# Editing a minibinder against an acyl carrier protein

A serine near the start of a short helix marks the middle of this binding site. It belongs to an acyl carrier protein from Streptomycetaceae, the target of a 93-residue minibinder. Every structure and binding effect described here was predicted by computer, and none was measured.

Target sequence: MTAVPSPALPDVAQTVTARWMAVLQQDEELEDYTFFELGGTSIAASQLILQLGRDFGQRIPLTALTNHPTLRQFRDHLVQIVTR

Starting binder: MKVNKKQREQAKEVREDLDEEFEEAKNLAVELGKKLGGDDEDVQDKAINFFLKFYDSINFATVNVPDGELEELKKVLREKIRGFIAYLKSLVN

The two are predicted to dock like this:
Amino acid sequence: MTAVPSPALPDVAQTVTARWMAVLQQDEELEDYTFFELGGTSIAASQLILQLGRDFGQRIPLTALTNHPTLRQFRDHLVQIVTR
Amino acid sequence: MKVNKKQREQAKEVREDLDEEFEEAKNLAVELGKKLGGDDEDVQDKAINFFLKFYDSINFATVNVPDGELEELKKVLREKIRGFIAYLKSLVN
Repeated sequence: MTAVPSPALPDVAQTVTARWMAVLQQDEELEDYTFFELGGTSIAASQLILQLGRDFGQRIPLTALTNHPTLRQFRDHLVQIVTR
Repeated sequence: MKVNKKQREQAKEVREDLDEEFEEAKNLAVELGKKLGGDDEDVQDKAINFFLKFYDSINFATVNVPDGELEELKKVLREKIRGFIAYLKSLVN
């Protein structure tokens, strides 16, 4: 049993979106640009992964972002790995 | 760093044109991580982060070039990516 699942299962997508937008300093949800097209850097990518790892209580590999680099792709992927 | 609409559209065009090169570099970084550390996730993440630092160095998402210079930028970036690919191949082999 995870000690601190911050969001309920339907909230995984909302948490991912909120962290993504905060790290990139977006004020508009842009689902079909990659993290890096929106100005994401290697440092921002690492910050995002670490923050989500703490949020969900599990390690998230950096390849989760680089293999699923748009918000839509990344969010869908994270829902799958967190809720399985 | 926040990018404006013109910058992200320009970055998307550059990324789409160079997608095969970026994908090849990413796959070589994965292969390098496996060579250096097998299934060690920290080593794999460091190898991917190495690729991302190269991605940072070309900084194409924050480049704001005149419309007429975009094709030349793509040529320069392609040469840089191909050089990085060659370097990664030398580390994997």

That serine, the target's Ser42, faced the binder's second helix, as did Phe36, Arg59, Leu62 and Thr66. The binder's first helix lay along the target's Tyr33 and Glu37. Each trial edited the best design so far, called the parent.

## Trial 1: E41L and I48M

The E41L/I48M variant was scored against the starting design, and its predicted binding was better. In the second helix, Leu41 stayed against the target's Arg59 but gave up glutamate's salt bridge and backbone hydrogen bond. Met48 kept the target's Leu62 and traded Thr63 for Thr66, perhaps through its longer reach. Either edit could have helped, and both were carried forward.

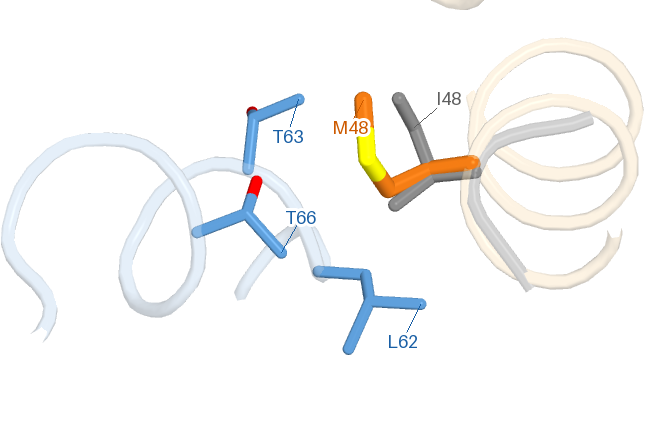
I48M beside the target's Leu62, Thr63 and Thr66, with the old side chain gray, the new one orange and target residues blue. These views use one predicted model apiece and draw its polar contacts as dashes; some don't hold up in repeat predictions, and the text doesn't count them.

## Trial 2: R8Q and L41F

Introduced into the parent, R8Q and L41F produced a large predicted loss in binding. In the first helix, Gln8 exchanged the target's Leu30 for Leu38. Phe41 spread onto the target's Ile60 and Pro61, while the binder's Asp45 lost its salt bridge to Arg59. The bulky ring may have disturbed that corner.

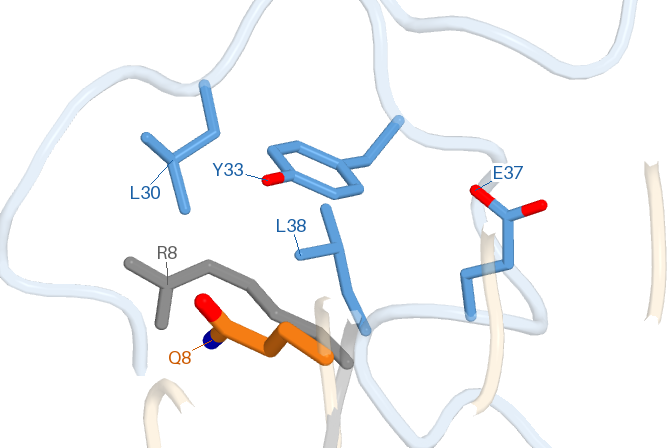
R8Q with the target's Leu30, Tyr33, Glu37 and Leu38.

## Trial 3: A11Y and M48L

A11Y and M48L pushed predicted binding sharply downward. Tyr11 met the target's Glu37 as alanine had, Leu48 added Thr63, and the binder's Lys12 left Tyr33. These small changes hardly explain the drop.

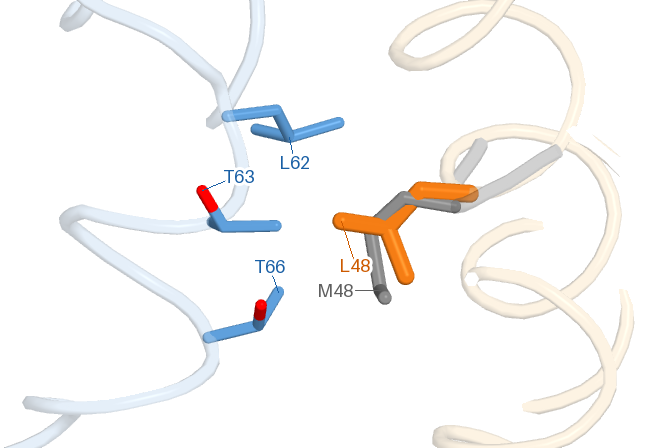
M48L with the target's Leu62, Thr63 and Thr66.

## Trial 4: V3M and L41S

The V3M/L41S variant was expected to bind about as strongly as the parent, which stayed in place. Met3, in the opening loop, extended from the target's Leu38 to Gly39. Ser41 added hydrogen bonds to the target's Arg59, with no net benefit.

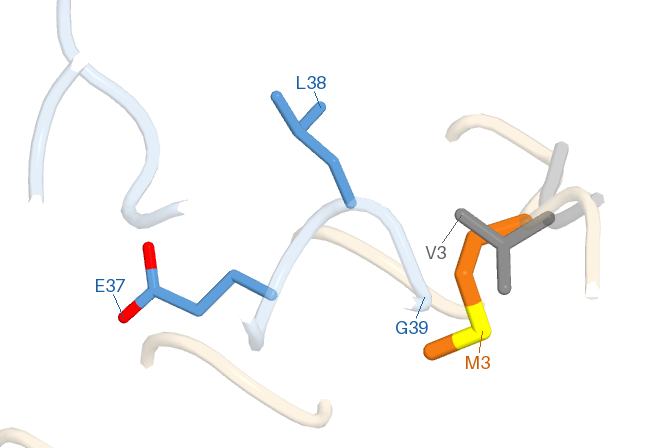
V3M with the target's Glu37, Leu38 and Gly39.

## Trial 5: R8H and D56L

Taken together, R8H and D56L appeared to disfavor binding heavily in the model. Asp56, in the second helix, had hydrogen-bonded to the side chain and backbone of the target's Ser42. Leucine reached Phe36 but could not make those bonds. His8 swapped the target's Leu30 for Glu37, and the binder's Ala11 and Lys12 lost contacts, so either helix could have been responsible.

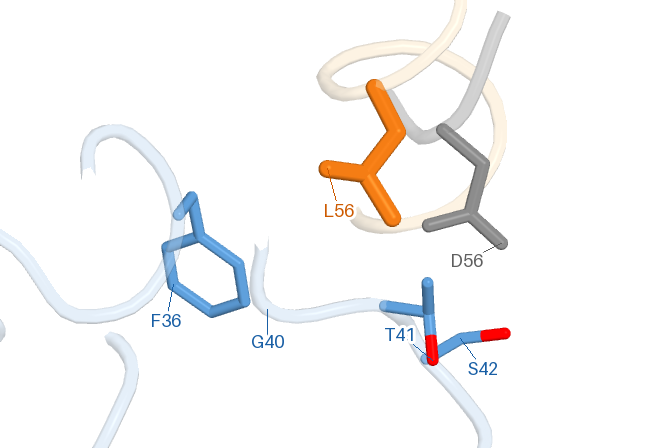
D56L with the target's Phe36, Gly40, Thr41 and Ser42.

## Trial 6: L52E and D56Y

Against the parent, the L52E/D56Y variant's modelled binding was judged far worse. Leu52 had bridged the target's Phe36, Ser42, Leu62 and Thr66. Glutamate kept only Leu62 and Thr66, and put a charge on a largely nonpolar patch. Tyr56 touched Phe36 but lost Thr41 and Ser42, and the binder's Lys26 let go of Thr66 and Asn67.

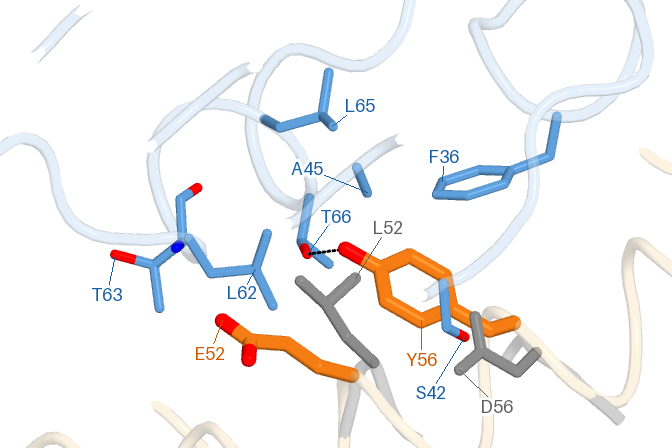
L52E and D56Y, with the old binder laid onto the new pose, near the target's Phe36, Ser42, Leu62 and Thr66.

## Trial 7: R8N and D42V

R8N and D42V produced a steep loss in computed binding. Asn8 left the target's Leu30 and hydrogen-bonded to the backbone of Glu37. The binder's Asp42, in the second helix, had formed a salt bridge with the target's Arg59, which uncharged valine only grazed.

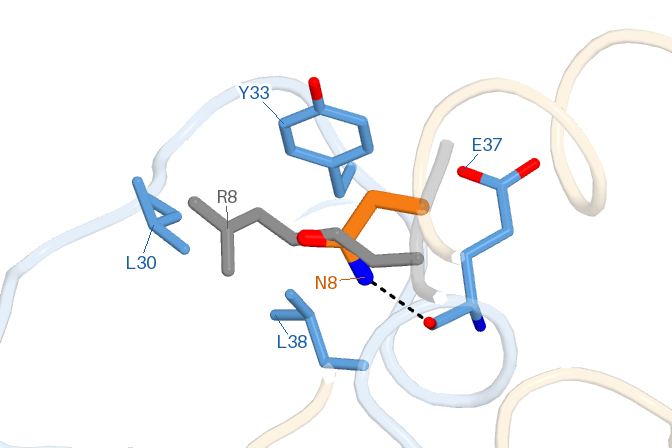
R8N with the target's Leu30, Tyr33, Glu37 and Leu38.

## Trial 8: D42F and D45S

D42F and D45S drove predicted binding far down. Both aspartates had paired with the target's Arg59, and both salt bridges vanished, plausibly leaving its charge poorly compensated. Ser45 also lost aspartate's hydrogen bond to the backbone of the target's Leu62.

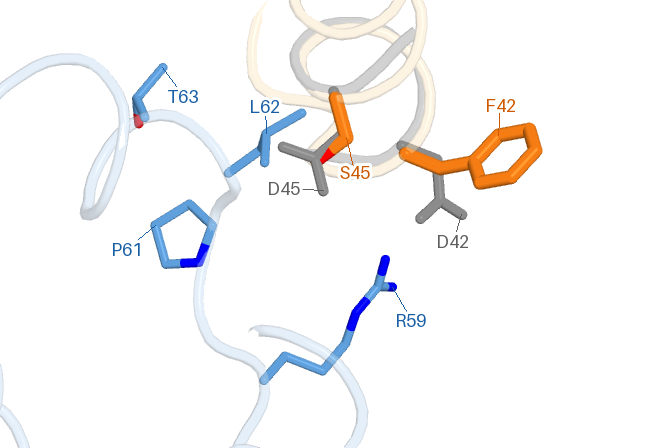
D45S and D42F with the target's Arg59, Pro61, Leu62 and Thr63.

## Trial 9: E9T and N59H

The E9T/N59H variant was predicted to bind about as well as the parent and was not kept. Thr9, like glutamate, only brushed the target's Tyr33. The binder's His59 preserved asparagine's hydrogen bond to the backbone of the target's Phe36 and added contact with Glu37.

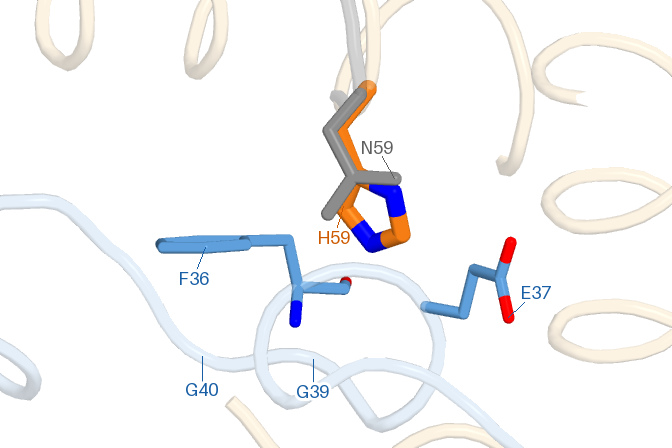
N59H with the target's Phe36, Glu37, Gly39 and Gly40.

## Trial 10: R8E and D42E

As a pair, R8E and D42E appeared to weaken modelled binding greatly. Glu8 found no lasting contact, possibly repelled by the target's Glu37, and the binder's Val3, Ala11 and Lys12 lost contacts too. Glu42 retained the negative charge but not the salt bridge to the target's Arg59, suggesting that side-chain length matters there.

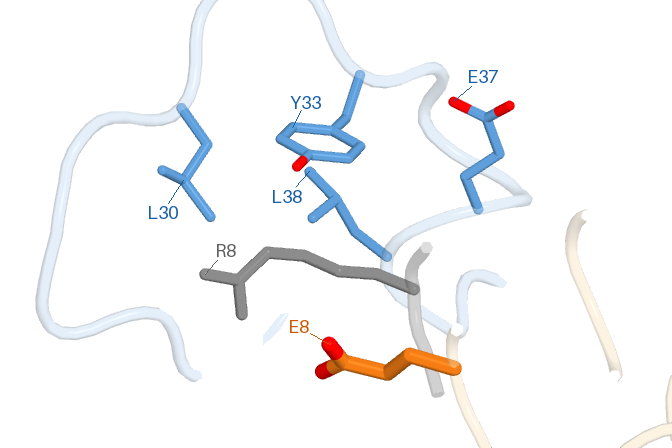
R8E with the target's Leu30, Tyr33, Glu37 and Leu38.

## Trial 11: K2R and K26G

The K2R/K26G variant's predicted binding was judged worse than the parent's. Arg2 settled against the target's Gln25, which lysine had only skimmed. Gly26 gave up lysine's hydrogen bonds to the target's Thr66 backbone and Asn67. Glycine also tends to destabilize helices, making it the likelier cause.

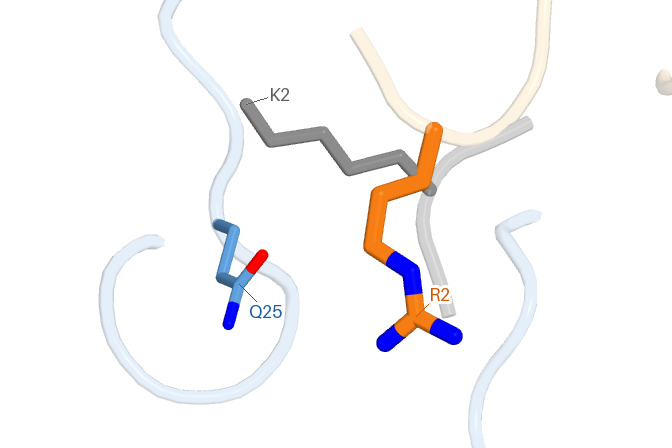
K2R beside the target's Gln25.

## Trial 12: D42E and D56L

Combining D42E and D56L produced a large loss in predicted binding. Again, Glu42 missed the target's Arg59 salt bridge and Leu56 lacked the hydrogen bonds to the target's Ser42. The binder's Leu52 also slipped off Leu62 and Thr66. With Arg8 intact, this drop pointed to one or both aspartates.

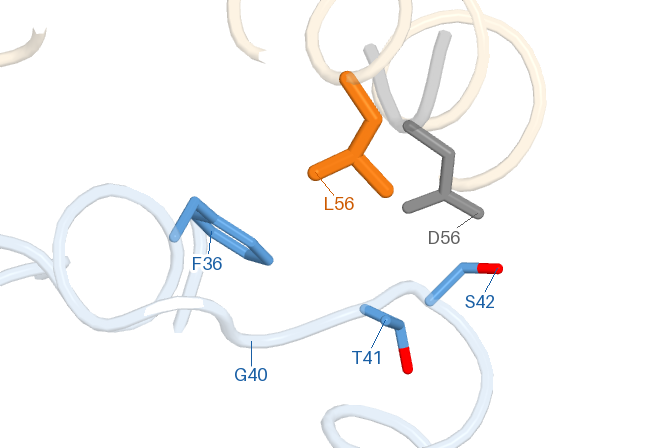
D56L with the target's Phe36, Gly40, Thr41 and Ser42.

## Trial 13: R8V and N59V

R8V and N59V left computed binding essentially where it was, and the parent stood. Val8 traded the target's Leu30 for Leu38 while keeping Tyr33, and Val59 lost the hydrogen bond to Phe36. Arg8 therefore seemed replaceable, and the earlier losses may have come from the accompanying edits or from the particular replacements.

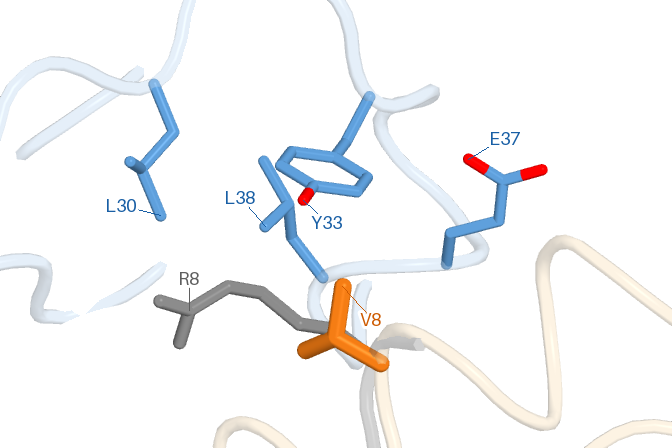
R8V with the target's Leu30, Tyr33, Glu37 and Leu38.

## Trial 14: A11L and N49F

The A11L/N49F variant was predicted to bind more strongly than the parent. Leu11 stayed against the target's Glu37. In the second helix, Phe49 exchanged asparagine's hydrogen bond to the target's Ser46 for contact with Ser42 and Ile43, while the binder's Asn59 lost its bond to Phe36. Covering nonpolar Ile43 with a ring is a plausible gain, though neither edit was tested alone. Both joined the parent.

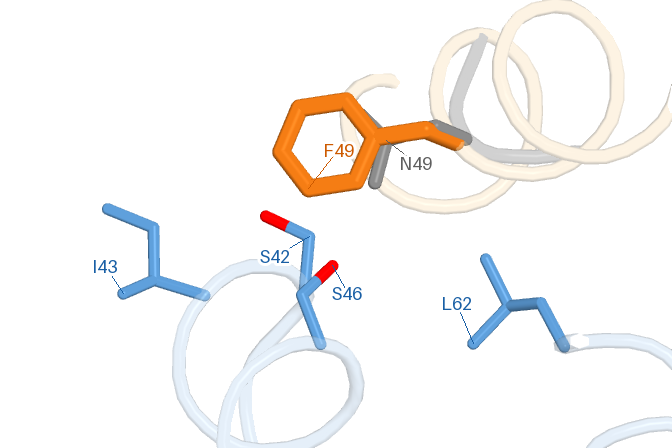
N49F with the target's Ser42, Ile43, Ser46 and Leu62.

## Trial 15: K2R and D45I

Together, K2R and D45I appeared binding-neutral in the model and were set aside. Arg2 hydrogen-bonded to the backbone of the target's Gln25. Ile45 stayed against the target's Leu62 but lost the backbone hydrogen bond and the Arg59 salt bridge. Asp45 thus looked dispensable, at least with the binder's Asp42 present.

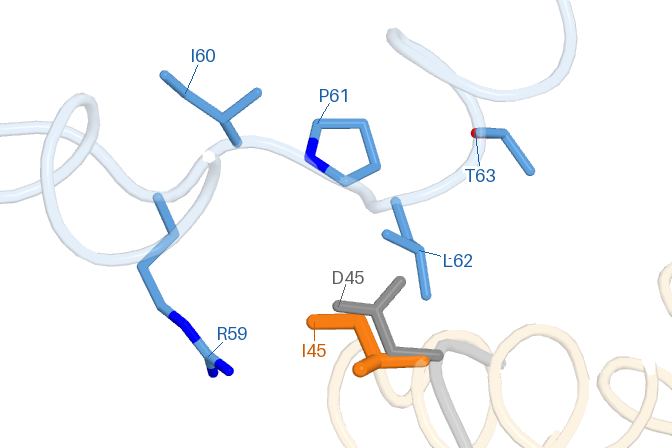
D45I with the target's Arg59, Ile60, Pro61, Leu62 and Thr63.

## Trial 16: M48I and Y55R

The M48I/Y55R variant's predicted binding was judged equivalent, so the parent remained. Ile48 moved back from the target's Thr66 to Thr63, and Arg55 lost most of tyrosine's contact with Phe36. Neither methionine nor the aromatic ring seemed essential.

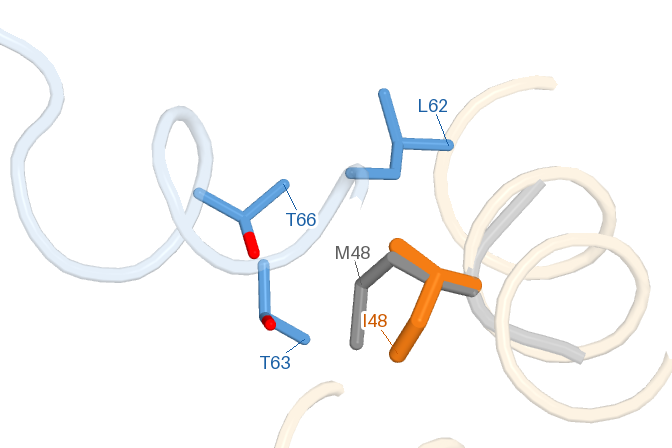
M48I with the target's Leu62, Thr63 and Thr66.

## Trial 17: L41E and K53Q

L41E and K53Q produced no net change in predicted binding and were not adopted. Glu41 restored its salt bridge to the target's Arg59, while Gln53 drew back from the target's Ser42. Both edits of trial 1 had now been reversed without clear cost, each alongside another change, leaving the source of that gain unresolved.

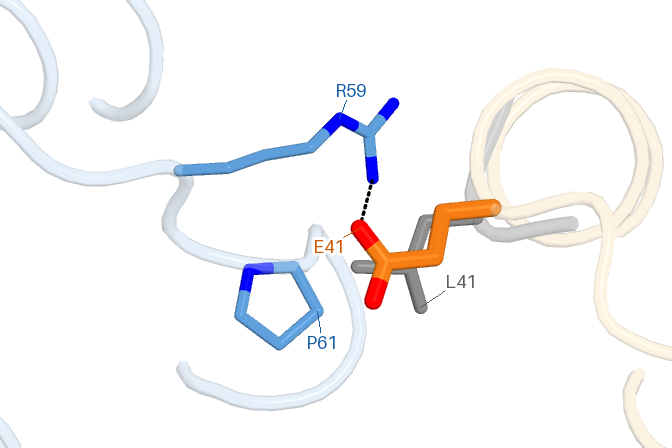
L41E with the target's Arg59 and Pro61.

## Trial 18: M1V and L52N

M1V and L52N pushed predicted binding downward. Val1 lost methionine's backbone hydrogen bond to the target's Gly39. Asn52 kept the target's Phe36 and Ser42 but no longer reached Leu62 or Thr66. As with glutamate, a polar residue covered only part of leucine's patch, which may explain the loss.

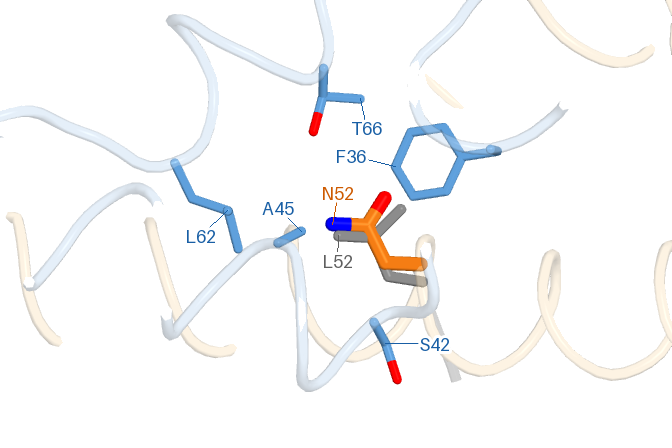
L52N with the target's Phe36, Ser42, Ala45, Leu62 and Thr66.

## The final design

The best design came from trial 14 and carried A11L, E41L, I48M and N49F. It was predicted to bind far better than the start, with a confidently modelled interface.

Final binder: MKVNKKQREQLKEVREDLDEEFEEAKNLAVELGKKLGGDDLDVQDKAMFFFLKFYDSINFATVNVPDGELEELKKVLREKIRGFIAYLKSLVN

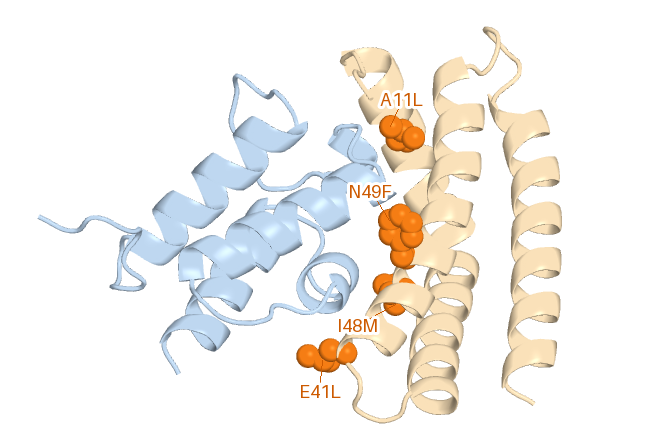
The final complex, with the target pale blue, the binder pale orange and side chains that differ from the start as orange spheres.

## What this target wants

The predictions favor a helix with a nonpolar middle and an aspartate toward each end. On the binder, Asp42 paired with the target's Arg59, Asp56 hydrogen-bonded to the target's Ser42, and Leu52 spanned the surface from Phe36 to Thr66. Every variant that replaced one of these fared worse, though always with a second edit present. The predictions also favor Lys26 beside the target's Thr66 and Asn67, and the pairing of Leu11 against Glu37 with Phe49 over Ile43.

Binder position 41 accepted leucine, serine or glutamate, position 45 aspartate or isoleucine, and position 48 methionine or isoleucine. The predictions argue against polar residues at 52, glycine at 26 and any of the tested substitutes for Asp42 or Asp56, even glutamate at 42. More tentatively, they discourage aromatic rings at 11 and 41, and favor arginine or valine at 8.